User: Which surface of osmotically inducible protein Y does this antibody Fv cover?

Target: MKWDTAIPSDAVKAKVEKGWVTLTGEVDWHYQQDATAYDVRGLWGVVGVSNEITIKPRPNTSKIRDDIIVALDRSWFDPATINVTAQGGKVKLTGNVKSWYERDEATAAAWAAAGTTNVENDIAVI

Starting design: VH: QVQLVQSGAEVKKPGASVKVSCKAFGYSFTYYHIHWVRQAPGQGLEWVGWILPMSGLTNYAQKFQGRVTMTRDTSISTAYMELSRLRSDDTAVYYCARDDYYTAGFDIWGQGTMVTVSS VL: DIQMTQSPSSVSASVGDRVTIACRASESIRNKFNWYQQRPGKAPQLLIYAASNLHSGVPSRFSGSGSGTDFTLTINSLQPEDFATYYCQQLSGKSSTFGGGTKLEIK

Model: It covers a mostly helical surface, where a patch of alanines (Ala71, Ala108, Ala109, Ala112) lies among aromatic and charged residues, including Arg74, Trp76, Tyr101 and Glu105. All structures and binding effects here are computed, not measured. HC and LC mark the antibody's heavy and light chains, each numbered sequentially.

User: Is binding up, down or flat after LC serine 92 to alanine?

Model: Flat, by prediction. Neither side chain makes a steady target contact. Elsewhere, LC Lys32 lets go of target Arg74, and HC Tyr102 of target Val70. The starting design remains the current lead.

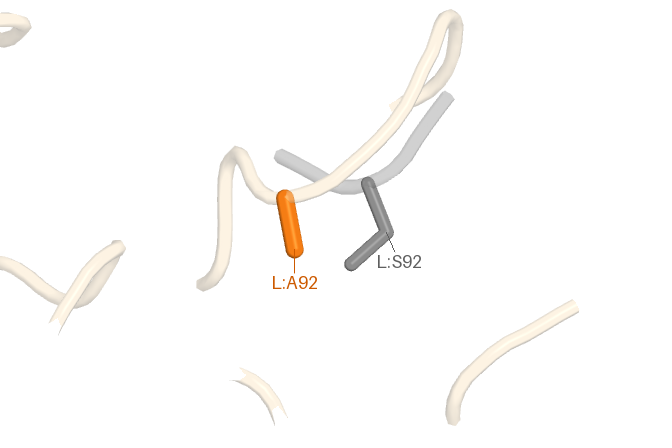
LC serine 92 to alanine, with the old side chain gray and the new orange; target residues, otherwise blue, are too distant to appear. Only one of the repeated predictions is pictured each time, with dashes for its possible hydrogen bonds; the text counts only contacts that most of the models share.

User: Will HC serine 28 to proline plus LC lysine 94 to leucine engage the target more strongly?

Model: No, about as strongly in the model, so neither is kept. The CDR-H1 proline retains target Tyr31 and adds Trp29, while the CDR-L3 leucine trades target Trp76 for Tyr101.

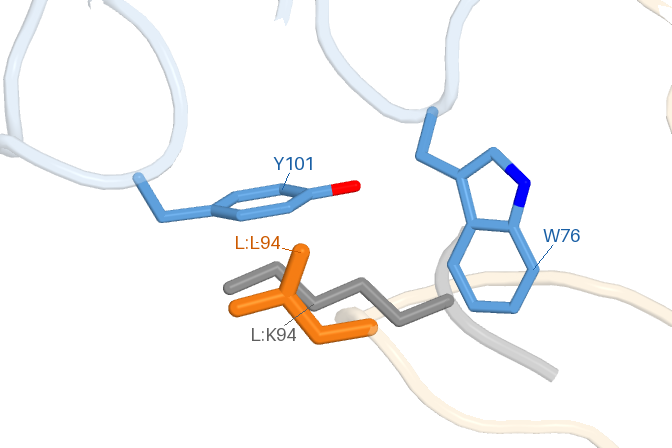
LC lysine 94 to leucine, with target Trp76 and Tyr101.

User: Is HC tyrosine 101 to proline with LC serine 95 to threonine a gain-of-binding variant?

Model: No, it is predicted to lose binding. The CDR-H3 tyrosine covers the alanine patch, which proline probably cannot span, while the serine only grazes target Trp76. The variant has no reliable pose, so this is inference.

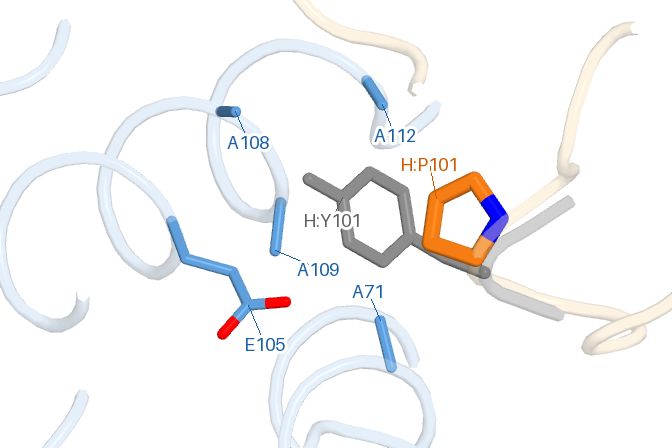
HC tyrosine 101 to proline, with target Ala71, Ala108, Ala109 and Ala112.

User: Up, down or flat when HC serine 28 to proline accompanies HC tyrosine 101 to proline?

Model: Down, as modelled, with the new contacts uncertain. HC Pro28 was tolerated in another pairing, so suspicion falls on replacing the tyrosine, which removes a ring and constrains the loop's backbone.

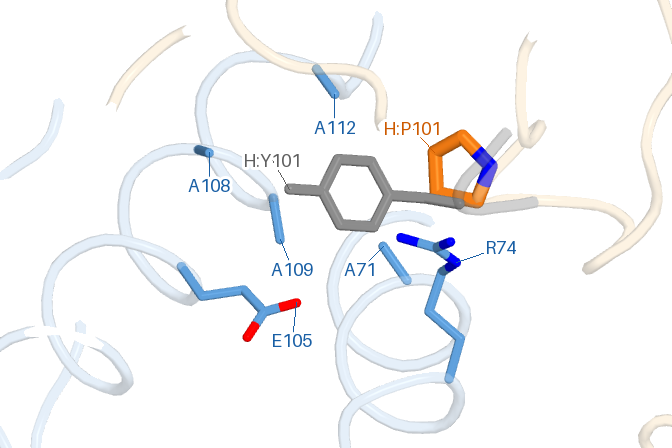
HC tyrosine 101 to proline, with target Arg74, Glu105 and the alanine patch.

User: Will HC tyrosine 31 to phenylalanine plus HC tryptophan 50 to isoleucine strengthen engagement?

Model: No, predicted binding is far weaker, with no dependable pose. HC Tyr31 hydrogen-bonds to target His30 and rests against Ala108 and Trp111; HC Trp50 meets target Trp76 and Tyr101. Losing the hydroxyl, the broad indole ring or both could be responsible.

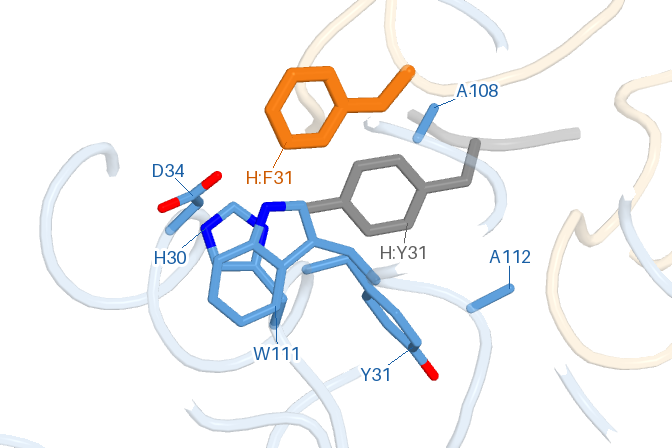
HC tyrosine 31 to phenylalanine, with target His30, Ala108 and Trp111.

User: Does HC histidine 33 to tyrosine count as a gain?

Model: No, it is expected to lose binding. This CDR-H1 histidine fits against target Trp76 and Glu105 and hydrogen-bonds to target Tyr101. Tyrosine may be too long for that space, though its placement is unresolved.

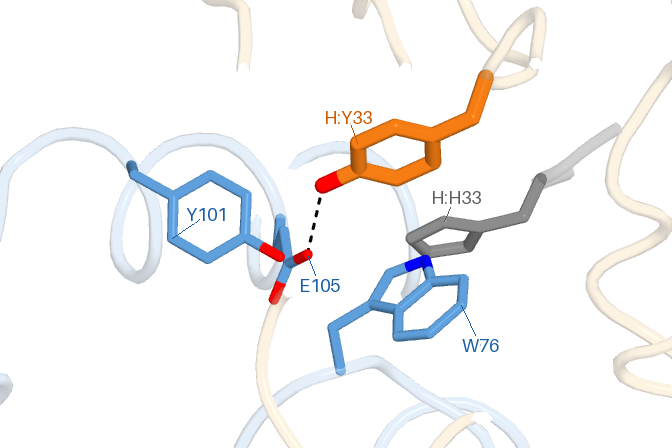
HC histidine 33 to tyrosine, with target Trp76, Tyr101 and Glu105.

User: Which way does binding go after HC tyrosine 31 to isoleucine and HC serine 55 to proline?

Model: Down, by prediction, and no clear pose emerges. Isoleucine's side chain cannot hydrogen-bond to target His30, and proline may distort CDR-H2 where serine meets target Asp104. Either could contribute.

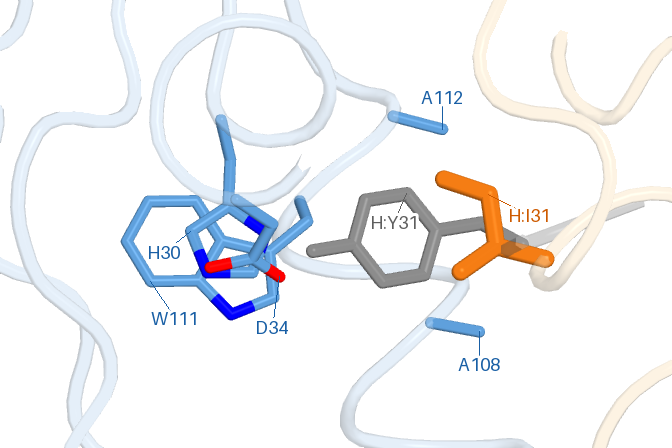
HC tyrosine 31 to isoleucine, with target His30, Ala108 and Trp111.

User: Will HC leucine 52 to valine let the binder hold more strongly?

Model: No, less strongly in the model. The CDR-H2 leucine lies against target Tyr101 and Glu105. Valine's contacts are uncertain, but it plausibly falls short despite being hydrophobic too.

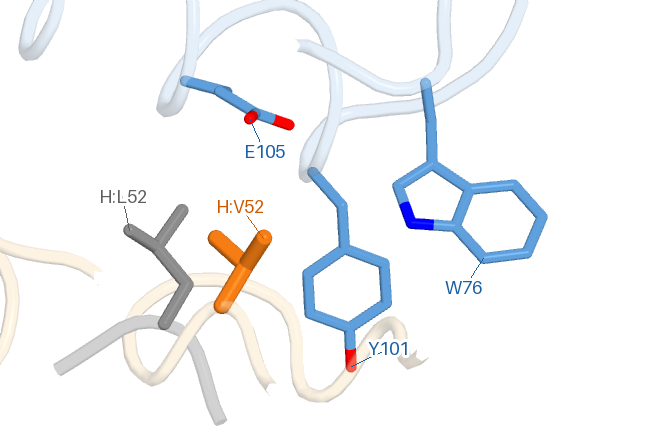
HC leucine 52 to valine, with target Trp76, Tyr101 and Glu105.

User: Should HC tryptophan 50 to leucine be considered a gain?

Model: No, it loses predicted binding and cannot be placed reliably. This single replacement suggests that target Trp76 and Tyr101 prefer a broad aromatic partner to a smaller aliphatic one.

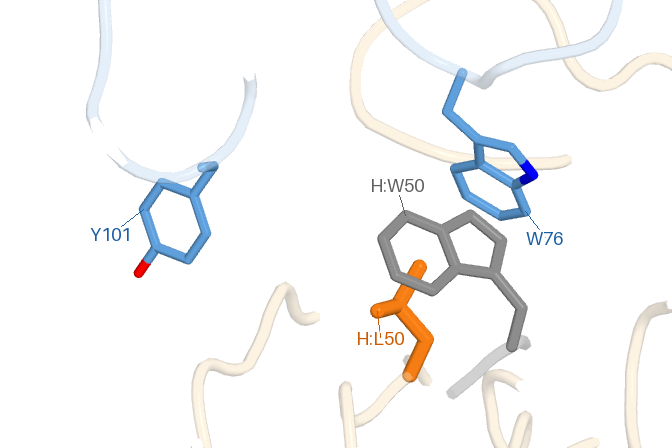
HC tryptophan 50 to leucine, with target Trp76 and Tyr101.

User: Up, down or flat after HC tyrosine 31 to tryptophan and HC leucine 52 to isoleucine?

Model: Far down, as computed, without a trustworthy pose. Tryptophan may crowd the site by target His30, while isoleucine's branching may spoil packing against target Tyr101 and Glu105. Their effects cannot be separated.

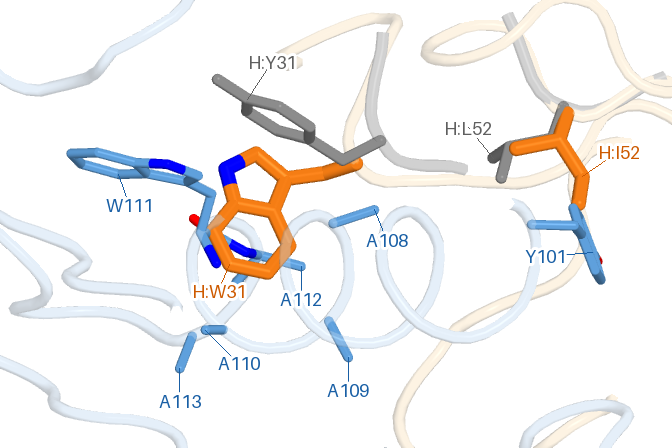
HC tyrosine 31 to tryptophan and leucine 52 to isoleucine, overlaid on the earlier pose, with target Tyr101, Ala108 and Trp111.

User: Will HC tyrosine 102 to tryptophan plus LC glycine 93 to serine engage more strongly?

Model: Yes, far more strongly by prediction, making this the current lead. The CDR-H3 tyrosine touched target Val70 and hydrogen-bonded through its own backbone to Arg74. Tryptophan keeps both, reaches target Ala71, Ala112 and Ala113, and hydrogen-bonds to the Asp67 backbone. Small alanines plausibly leave room for the larger ring, which also carries an NH donor. LC position 93 only brushes target Trp76 before and after, though its contribution cannot be excluded.

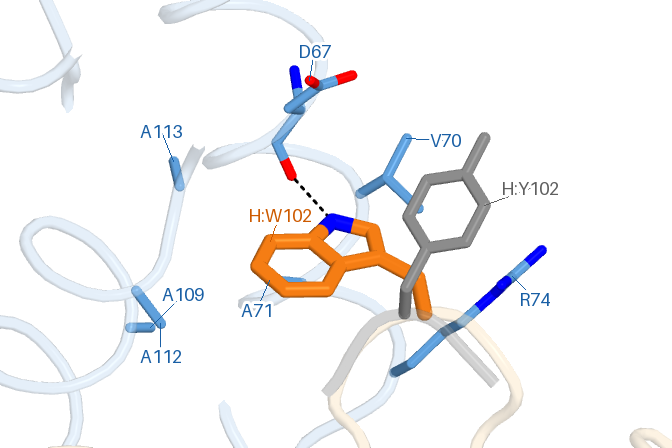
HC tyrosine 102 to tryptophan, with target Asp67, Val70, Ala71, Arg74, Ala112 and Ala113.

User: Is HC tyrosine 27 to proline with HC threonine 103 to aspartate a gain-of-binding variant?

Model: No, the predicted loss is large, and the pose is unresolved. The original residues merely skim target Tyr31 and Arg74, respectively, so direct contacts don't explain it. Loop shape may be involved.

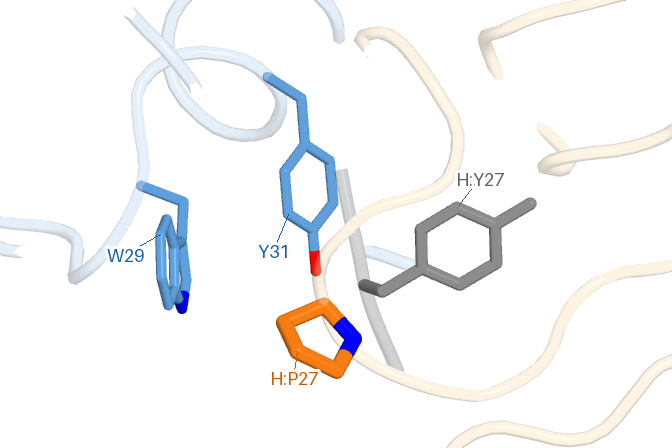
HC tyrosine 27 to proline, with target Trp29 and Tyr31.

User: Where does binding go after HC tyrosine 101 to aspartate?

Model: Sharply down in the model. In the current lead, the ring covers target Ala71, Ala109 and Ala112. Aspartate yields no reliable pose, probably because a short, charged side chain suits this nonpolar patch poorly.

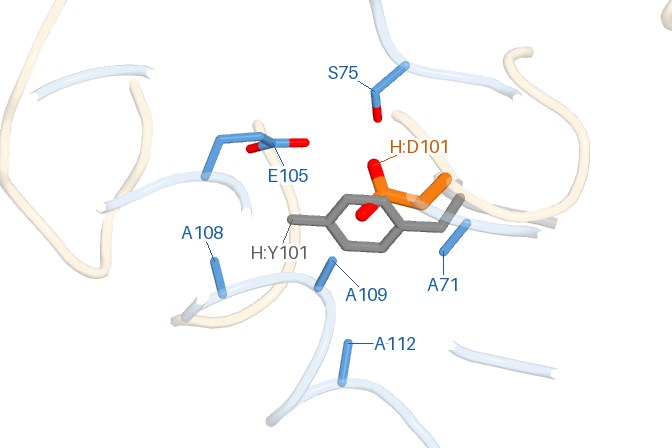
HC tyrosine 101 to aspartate, overlaid on the earlier pose, with target Glu105 and the alanine patch.

User: Will HC histidine 33 to tyrosine plus LC serine 93 to arginine tighten engagement?

Model: No, expected binding is far weaker, with the new contacts unknown. The histidine beside target Trp76, Tyr101 and Glu105 was already costly to replace alone. Arginine may add crowding where serine scarcely reaches target Trp76.

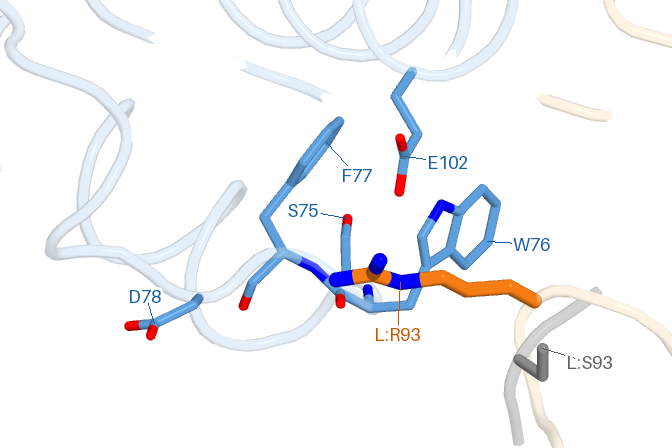
LC serine 93 to arginine, overlaid on the earlier pose, with target Trp76, Phe77 and Asp78.

User: Does LC serine 92 to alanine with LC lysine 94 to leucine count as a gain?

Model: Yes, it gains predicted binding, and both join the current lead. Lysine was by now touching only target Tyr101; leucine spans that ring and Trp76, a plausible hydrophobic match. The alanine just grazes target Trp76. Elsewhere, HC Ser55 gains a hydrogen bond to target Asp104 and LC Lys32 one to the target Asp73 backbone, while HC His33 loses its bond to target Tyr101. Both replacements appeared in neutral variants earlier, so context seems to matter.

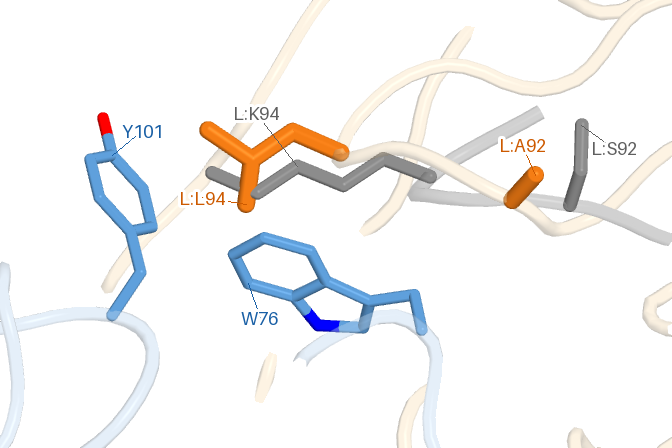
LC lysine 94 to leucine and serine 92 to alanine, with target Trp76 and Tyr101.

User: Up, down or flat after HC aspartate 99 to leucine?

Model: Up, by prediction, and it is carried forward. Neither residue steadily contacts the target, so the effect is probably indirect, perhaps through CDR-H3 shape. HC Tyr101 exchanges target Ala71 for Glu105, and LC Lys32 gains a hydrogen bond to the target Arg74 backbone.

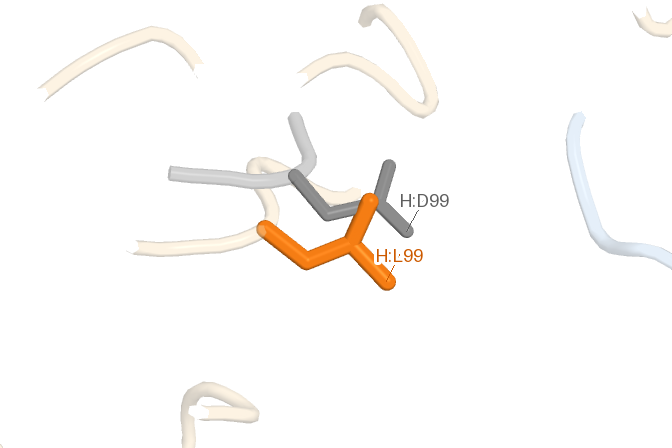
HC aspartate 99 to leucine, with no target residue near enough to draw.

User: Will HC tryptophan 102 to tyrosine plus LC alanine 92 to serine engage more strongly?

Model: No, far less strongly as modelled, so the current lead stands. Tyrosine touches target Asp67 and Val70 and keeps the Arg74 bond, but loses the alanine contacts and the Asp67 backbone bond. LC position 92 brushes target Trp76 either way. That points toward the missing indole without isolating it.

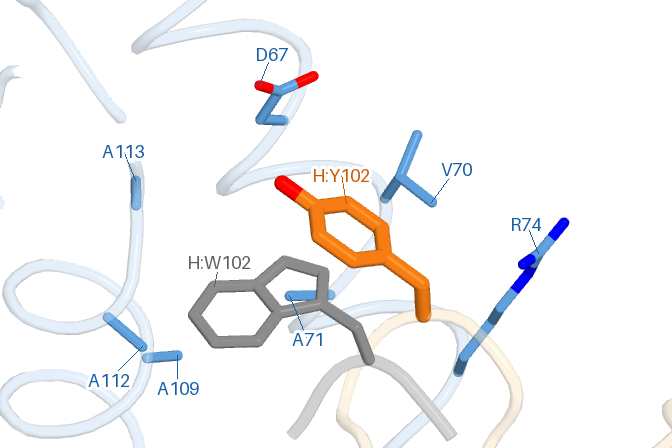
HC tryptophan 102 to tyrosine, with target Asp67, Val70, Ala71, Arg74, Ala112 and Ala113.

User: Which design is best overall?

Model: The current lead, predicted to bind far better than the start. It carries HC aspartate 99 to leucine and tyrosine 102 to tryptophan, plus LC serine 92 to alanine, glycine 93 to serine and lysine 94 to leucine.

Final design: VH: QVQLVQSGAEVKKPGASVKVSCKAFGYSFTYYHIHWVRQAPGQGLEWVGWILPMSGLTNYAQKFQGRVTMTRDTSISTAYMELSRLRSDDTAVYYCARLDYWTAGFDIWGQGTMVTVSS VL: DIQMTQSPSSVSASVGDRVTIACRASESIRNKFNWYQQRPGKAPQLLIYAASNLHSGVPSRFSGSGSGTDFTLTINSLQPEDFATYYCQQLASLSSTFGGGTKLEIK

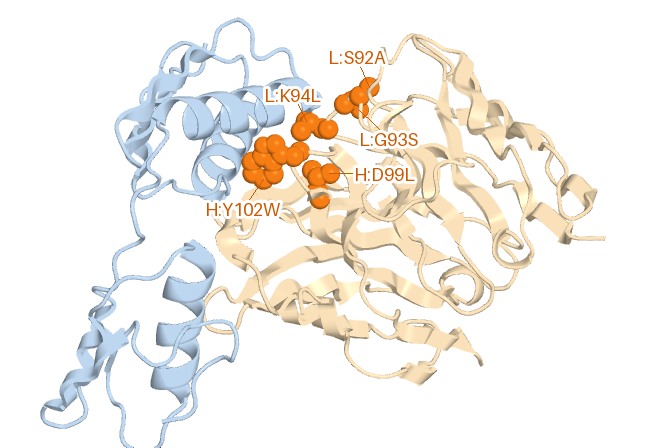
The final complex, with the target pale blue, the binder pale orange and the replaced side chains as orange spheres.

User: What does this target want from a binder?

Model: The predictions favor large aromatics over its alanine-rich helices: HC Tyr101, and HC Trp102 with its bond to the target backbone. Around target Trp76 and Tyr101, they favor hydrophobic partners, HC Trp50 and LC Leu94. They also support keeping HC Tyr31, His33 and Leu52, the hydrogen-bonding HC Ser55 and LC Lys32, and leucine over aspartate at HC position 99, away from direct contact.

They argue against proline or aspartate at HC position 101, smaller side chains at HC positions 50 and 52, and tyrosine at HC position 33.